Q: What surface does this antibody Fv cover on its target, a GATA-type domain-containing protein from Pleosporales?

Target: MASESHQHSKEPSNPNASESPFKVTMQYDPQGEWTLHRLESATSFGCGQCNKQKKAKLVATRHGQWDDLCCNGCYGLLLSKGK

Starting Fv: VH: QVQLVQSGAEVKKPGSSVKVSCKASGGSIRSYYISWVRQAPGQGLEWMGWILSIIGAANYAQKFQGRVIITADESSNTAYMELNSLKSEDTAVYYCAKMELLESGGSGSMSLLLPTIWGQGTMVTVSS VL: DIVLTQTPLSLPVSLGDQASISCRSSQSVDPSLDNDFVHWYLQKPGQSPKLLIYKISNRYSGVPDRFSGSGSGTDFTLKISRVEAEDLGVYFCSQQLDDDYRTFGAGTKLELK

Folding the sequences together gives this model.
Amino acid sequence: MASESHQHSKEPSNPNASESPFKVTMQYDPQGEWTLHRLESATSFGCGQCNKQKKAKLVATRHGQWDDLCCNGCYGLLLSKGK
Amino acid sequence: QVQLVQSGAEVKKPGSSVKVSCKASGGSIRSYYISWVRQAPGQGLEWMGWILSIIGAANYAQKFQGRVIITADESSNTAYMELNSLKSEDTAVYYCAKMELLESGGSGSMSLLLPTIWGQGTMVTVSS
Amino acid sequence: DIVLTQTPLSLPVSLGDQASISCRSSQSVDPSLDNDFVHWYLQKPGQSPKLLIYKISNRYSGVPDRFSGSGSGTDFTLKISRVEAEDLGVYFCSQQLDDDYRTFGAGTKLELK
Repeated sequence: MASESHQHSKEPSNPNASESPFKVTMQYDPQGEWTLHRLESATSFGCGQCNKQKKAKLVATRHGQWDDLCCNGCYGLLLSKGK
Repeated sequence: QVQLVQSGAEVKKPGSSVKVSCKASGGSIRSYYISWVRQAPGQGLEWMGWILSIIGAANYAQKFQGRVIITADESSNTAYMELNSLKSEDTAVYYCAKMELLESGGSGSMSLLLPTIWGQGTMVTVSS
Repeated sequence: DIVLTQTPLSLPVSLGDQASISCRSSQSVDPSLDNDFVHWYLQKPGQSPKLLIYKISNRYSGVPDRFSGSGSGTDFTLKISRVEAEDLGVYFCSQQLDDDYRTFGAGTKLELK
């Protein structure tokens, strides 16, 4: 679990990270428990923080897990509270 | 409370670059989403891109991809927009705006990012 | 590539008139998504744009209740029940699609007749 096999993206920095169900083109440095990812294309998902459906290219994972996703807006709010 | 103050007007020659600054006060730019929008004289608004300063995540409208660089400097509490290879059609007022997370759908959740606090604008004139 | 077509481009009014501004999108709003909506901005003369209505019908803080928004699919409307002098300026509709994309209509200038 120390690396992901994405051809054009960098390896995950969290060795316990789950495998992404989406094609990730960029992974940003972790901020606390959250890691923001950029997807190759706009993707539909439910945000676990605001409970809304989004179609977006940015999504955050918590503790490297892809089963509880966070939209870009909620990610920004979480950063403003906790840094 | 939060205020955005932009750098002064600039006159540039075609082929050159311009870098507009957007200094925040009343809060730290670190966790702000700052967007950039331009308006050619007598014309409508055109979205250019945005940045989330804390991680350096910059996103650009496709029209500007490759010509625009949006950055932020936490130590000076300032965001920047640099536009390269200027042409006369780049003559416009350039605005920065802080995006706010607004209530989405009456549930009390804050999930919709929209520009709500705007800088005063910076006129950039590109002429020979 | 979403095109927003505003009509009219110029709307001359007398103070106290009702005003109605239309925005048509080339791509239907998907109501199942929270980030595919139409918004309205007002730019008064010599000022920066300001958010007026977000998510079709929600008034931003400080916006008077004489402003209302409505619509679905491709057709959206901003109404002003009684125009006041401070309402004069250019109104823009806007649609976002994802994190990278926002587009604006060409604007409707609300001006005294």

A: The heavy chain (HC) covers the N72–L79 helix and nearby Y28, L36 and L58. The light chain (LC) follows the lysine-rich K52–K57 stretch, and both reach R38. Residues without an HC or LC label are the target's, and numbering is sequential along each chain. All structures and outcomes here are computed, not measured. Each candidate is built on and compared with the template, the best design so far.

Q: What does HC R30->H/L52->F/S111->E do?

A: Originally HC R30 grazes Q31, HC L52 rests on Y75, and HC S111 touches C50 and hydrogen-bonds to K54. Predicted affinity falls. The glutamate lies against K54 and C71 without those bonds, a loss that may outweigh the phenylalanine's added contact with G76.

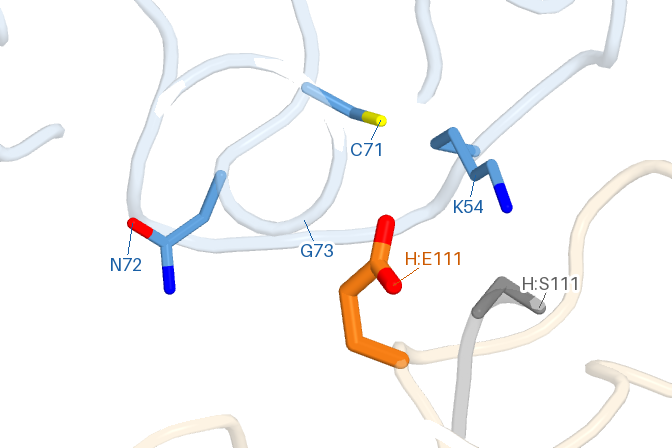
HC S111->E near K54 and C71, with the old side chain gray (overlaid on the new pose), the new one orange and target residues blue. These views use one predicted model apiece and draw its polar contacts as dashes; the text counts only contacts that most of the models share.

Q: And HC L113->H with LC D98->Y?

A: HC L113 sits against G73, LC D98 against A42. The candidate underperforms in silico. The histidine bonds to the N72 backbone and the tyrosine reaches K55, but HC Y33 loses its backbone bonds to N72 and G76, so the histidine may be competing with it.

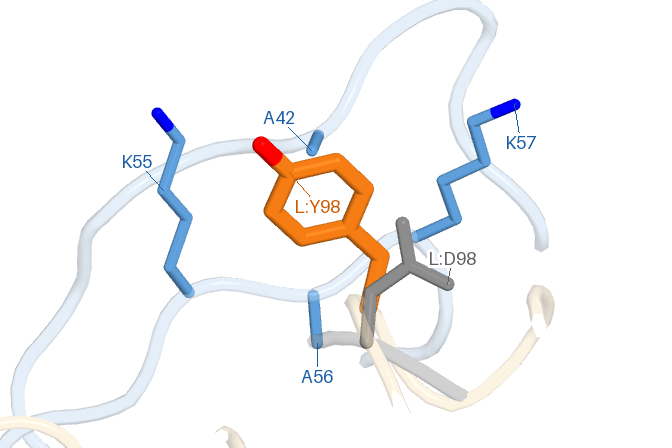
LC D98->Y beside A42 and K55.

Q: What about HC N59->D/S111->A/L113->W with LC L33->M?

A: HC N59 hydrogen-bonds to R38, HC S111 to K54, HC L113 touches G73, and LC L33 lies along K54 and K55. The set is computed to be unfavorable. The aspartate forms a salt bridge with R38, but the pose shifts and HC Y33 again loses its backbone bonds, perhaps because tryptophan crowds the helix at G73 and G76.

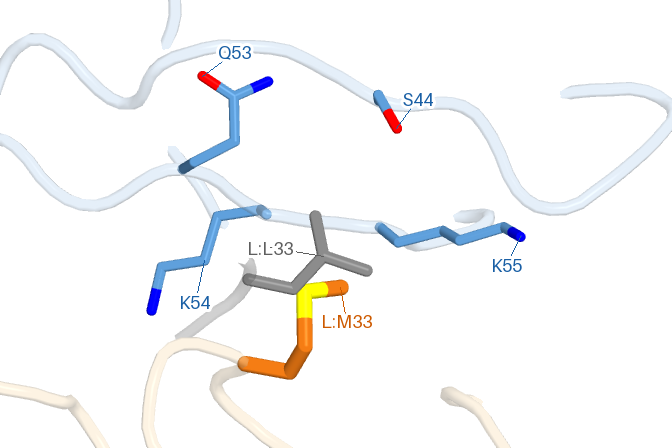
LC L33->M near K54 and K55.

Q: How does HC Y33->R/S104->N/M110->L with LC L97->F fare?

A: HC Y33 contacts and hydrogen-bonds to N72 and G76; the others only brush K52, L77 and K55, respectively. This is a predicted loss. Arginine keeps bonds to N72 but lacks the ring's close fit, which probably costs more than the phenylalanine gains against K55.

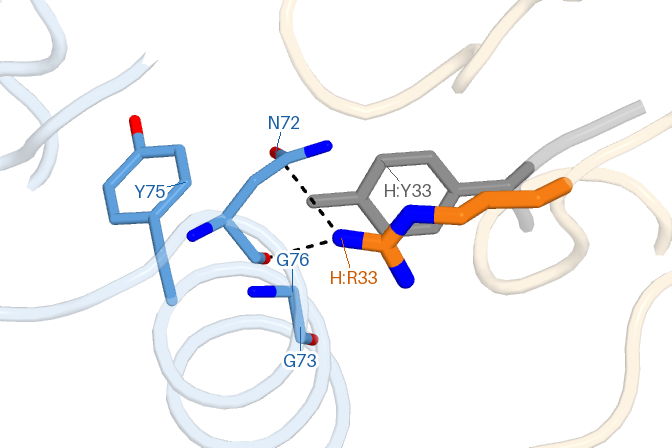
HC Y33->R near N72 and G76.

Q: What happens with HC A58->I/T116->G?

A: Neither original residue has a lasting target contact. The pair outperforms in silico and becomes the template. The isoleucine skims Y28 and R38, HC L52 moves from Y75 to L79, and LC D99 meets N72. Some hydrogen bonds also disappear, so the contacts do not clearly explain the gain.

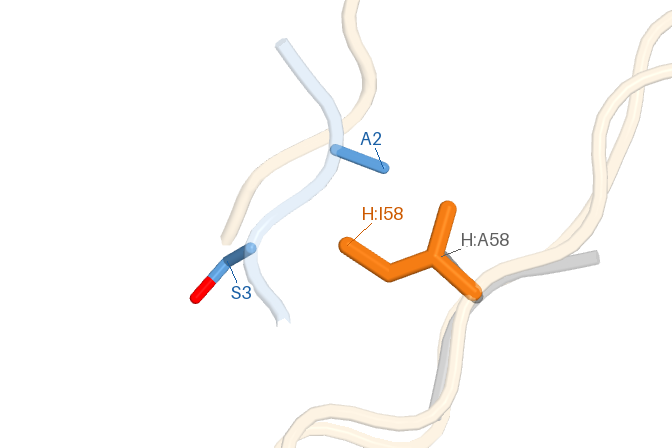
HC A58->I with A2 and S3.

Q: And HC L113->T with LC D34->K?

A: HC L113 now grazes N72, while LC D34 touches K52, pairs backbones with Q53 and forms a salt bridge with K54. Predicted affinity drops. The threonine makes no stable contact, and the lysine keeps only glancing ones. Positive charge among the target's lysines is the likely problem.

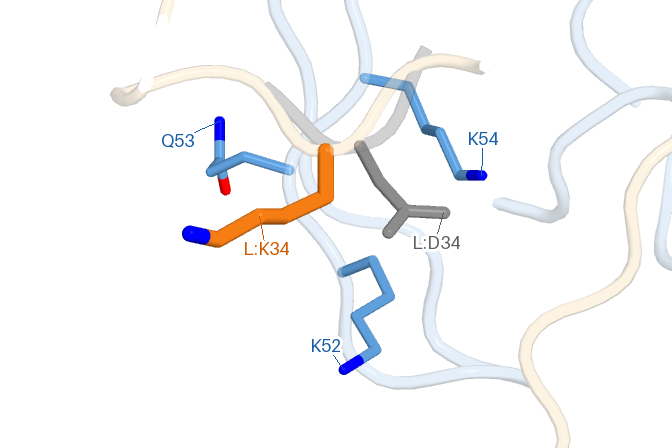
LC D34->K beside K52, Q53 and K54.

Q: What comes of HC S53->P/M110->L with LC L97->H?

A: Only HC M110 reaches the target, lightly, at C74. Predicted affinity rises, and all three carry forward. The leucine brushes C74 and L77, while HC L52 regains Y75 and LC D98 and LC D99 meet A42 and A56. The proline and histidine make no steady contact and may shape their loops. HC M110->L also appeared in a losing candidate, so credit remains uncertain.

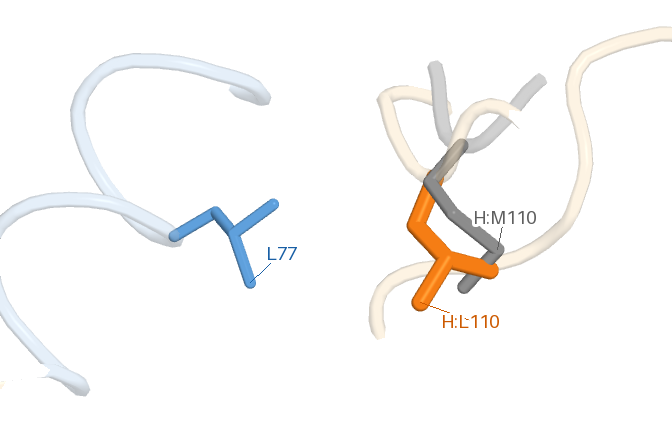
HC M110->L near L77.

Q: How about HC Y33->F with LC L33->K/N35->D/D100->T?

A: HC Y33 bonds to the N72 backbone, LC L33 lies against Q53 and K55, LC N35 bonds to the K55 backbone, and LC D100 forms a salt bridge with R38. The predicted loss is large. Both bonds and the bridge vanish, plausibly because phenylalanine has no hydroxyl, aspartate no amide donor and threonine no charge. The lysine also sits beside positive K55.

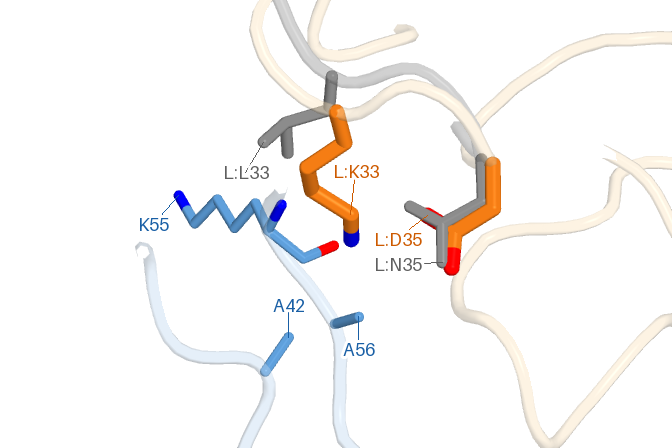
LC L33->K/N35->D near K55 and A56, with the old binder overlaid on the new pose.

Q: And HC P115->D with LC L33->I?

A: HC P115 has no steady contact; LC L33 rests on Q53 and K55. The pair is computed to be unfavorable. Isoleucine adds K54, but LC D99 loses its A56 contact and its bond to K57. Removing proline might loosen the heavy-chain loop, though the contacts leave the cause open.

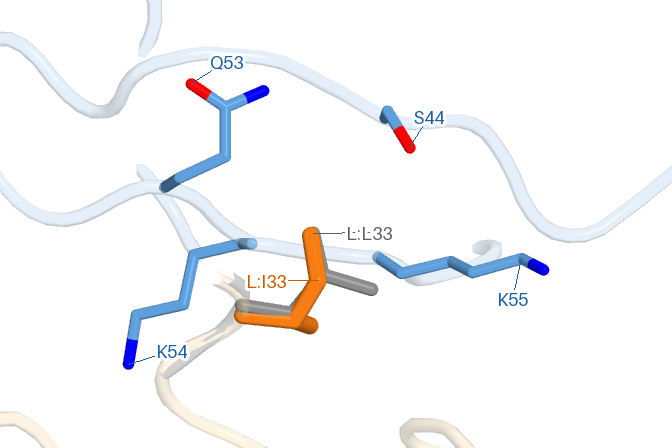
LC L33->I along Q53, K54 and K55.

Q: What does HC N59->P/L113->G with LC S32->N do?

A: All three originals make light contact: HC N59 with R38, HC L113 with N72 and G73, and LC S32 with Q53. This candidate underperforms in silico. Proline settles against R38 and asparagine still skims Q53, but glycine makes no steady contact, suggesting the leucine usefully fills space beside the helix.

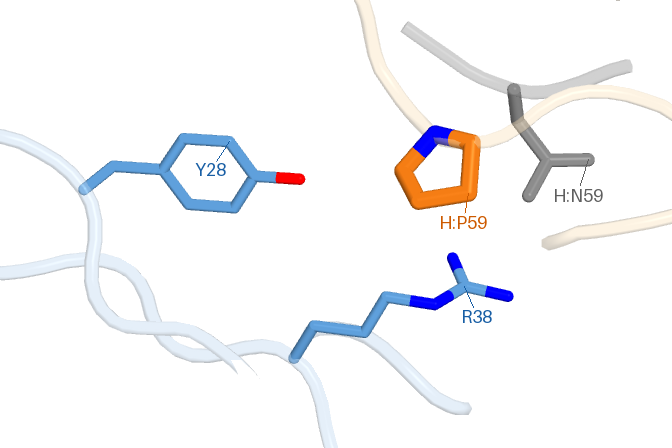
HC N59->P near Y28 and R38.

Q: What about HC S31->K/I55->V with LC Q96->L/R102->F?

A: HC S31 touches L79, and HC I55 contacts Y28, Q31, L36 and Y75; neither light-chain residue has a stable contact. The result is a predicted gain and a new template. The lysine bonds to the backbone of L79 and G82, valine keeps Y28 and Q31, and HC Y33 recovers a bond to N72. Lysine plausibly suits the exposed carbonyls at the helix end, and removing LC R102 cuts positive charge facing a basic target, but neither effect is isolated.

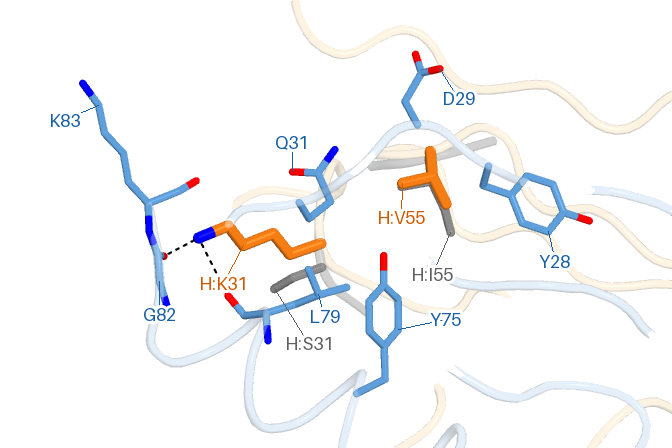
HC S31->K/I55->V with Y28, Q31, L79 and G82.

Q: And HC I54->F/G105->T/L113->I with LC L33->M?

A: HC I54 touches Q31 and L79, HC G105 has no steady partner, HC L113 meets N72 and G73, and LC L33 spans Q53–K55. Predicted affinity falls. Methionine adds S44, but isoleucine gives up N72 and HC K31 loses its bond to L79, possibly nudged by the bulkier phenylalanine.

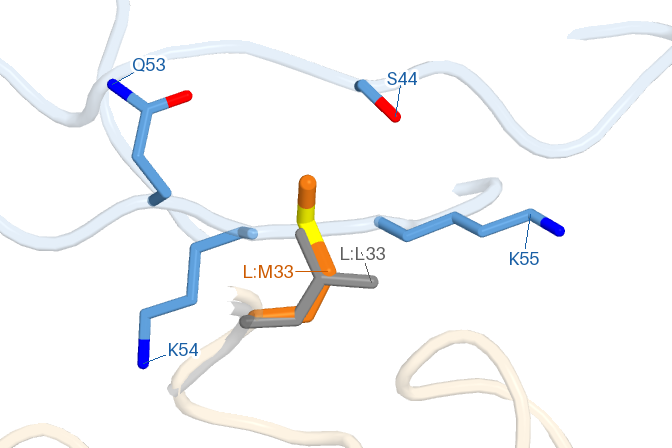
LC L33->M with S44 and Q53–K55.

Q: How does HC G56->R/I58->A/L102->F/S111->E fare?

A: HC G56 grazes Y28, HC I58 makes a backbone bond to R38, HC L102 has no lasting contact, and HC S111 touches C50. The combination is computed to be unfavorable. Glutamate forms a salt bridge with K52, but the R38 bond goes and HC Y33 leaves G76. Reverting to alanine may undo support for that bond.

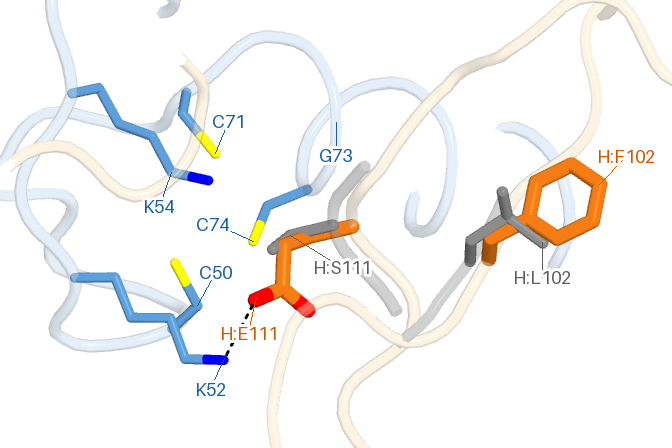
HC L102->F/S111->E near C50, K52 and C74.

Q: What happens with HC V55->S/G56->W/S104->W and LC D98->E?

A: HC V55 rests on Y28 and Q31, HC G56 and HC S104 brush Y28 and K52, and LC D98 contacts A42, A56 and the K57 backbone. Predicted affinity falls sharply. Glutamate preserves its position's contacts, but serine trades the valine's for a backbone bond to D29. HC L52 and HC I54 both leave L79, and HC I58 loses its R38 bond, suggesting this loop rearranges without its valine and glycine.

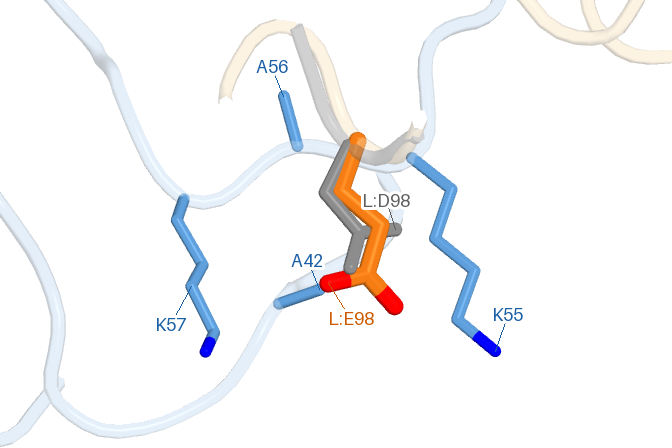
LC D98->E with A42, A56 and K57.

Q: And HC Y33->D/L52->F with LC L33->R?

A: HC Y33 holds N72 and G76, HC L52 touches L79, and LC L33 spans Q53–K55. The candidate underperforms badly in silico. Phenylalanine keeps L79, but aspartate loses the helix and arginine puts like charge near K55. Both probably hurt.

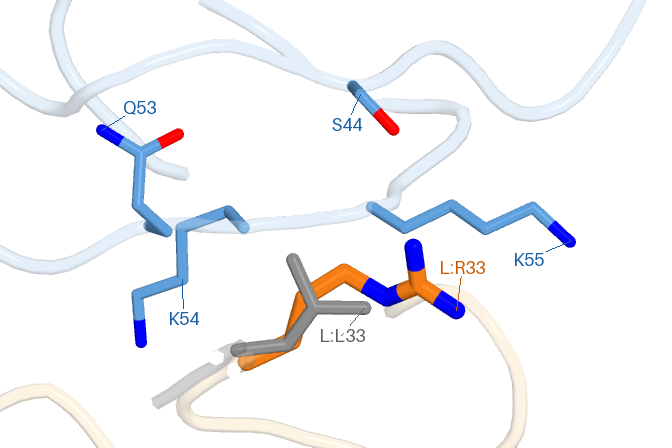
LC L33->R beside Q53, K54 and K55.

Q: Which design is best overall?

A: The one with HC S31->K/S53->P/I55->V/A58->I/M110->L/T116->G and LC Q96->L/L97->H/R102->F. It far outperforms the start in silico, with a confidently predicted interface.

Final Fv: VH: QVQLVQSGAEVKKPGSSVKVSCKASGGSIRKYYISWVRQAPGQGLEWMGWILPIVGAINYAQKFQGRVIITADESSNTAYMELNSLKSEDTAVYYCAKMELLESGGSGSLSLLLPGIWGQGTMVTVSS VL: DIVLTQTPLSLPVSLGDQASISCRSSQSVDPSLDNDFVHWYLQKPGQSPKLLIYKISNRYSGVPDRFSGSGSGTDFTLKISRVEAEDLGVYFCSQLHDDDYFTFGAGTKLELK

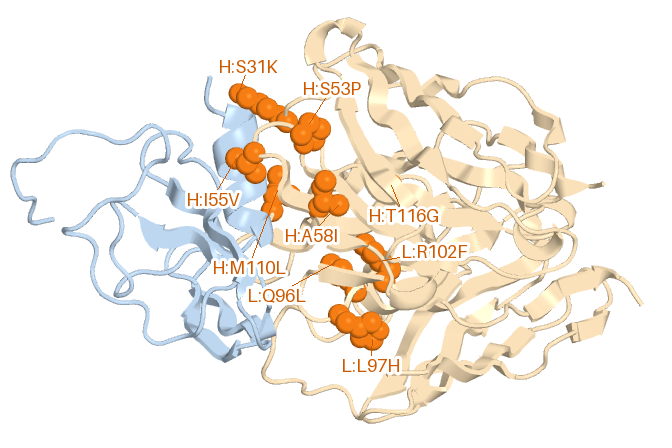
The whole final complex, with the target pale blue, the binder pale orange and side chains differing from the start as orange spheres.

Q: What does this target want from a binder?

A: Along the helix, the predictions favor HC Y33, combining a ring with a hydrogen-bonding hydroxyl, leucines at HC 52, 101, 110 and 113, and HC K31 at the helix end. Nonpolar HC W50 covers L58, and HC I54 and HC V55 cover the Y28, Q31 and L79 patch. The basic surface suits acidic LC D34 at K54 and LC D100 at R38, alongside LC N35's bond to K55 and uncharged LC L33.

They argue against positive charge at LC 33 or 34, bulk at HC 56, and replacing HC Y33, HC S111 or HC L113. A new salt bridge did not rescue candidates that lost existing bonds. Because mutations always came in groups, these preferences remain inferences.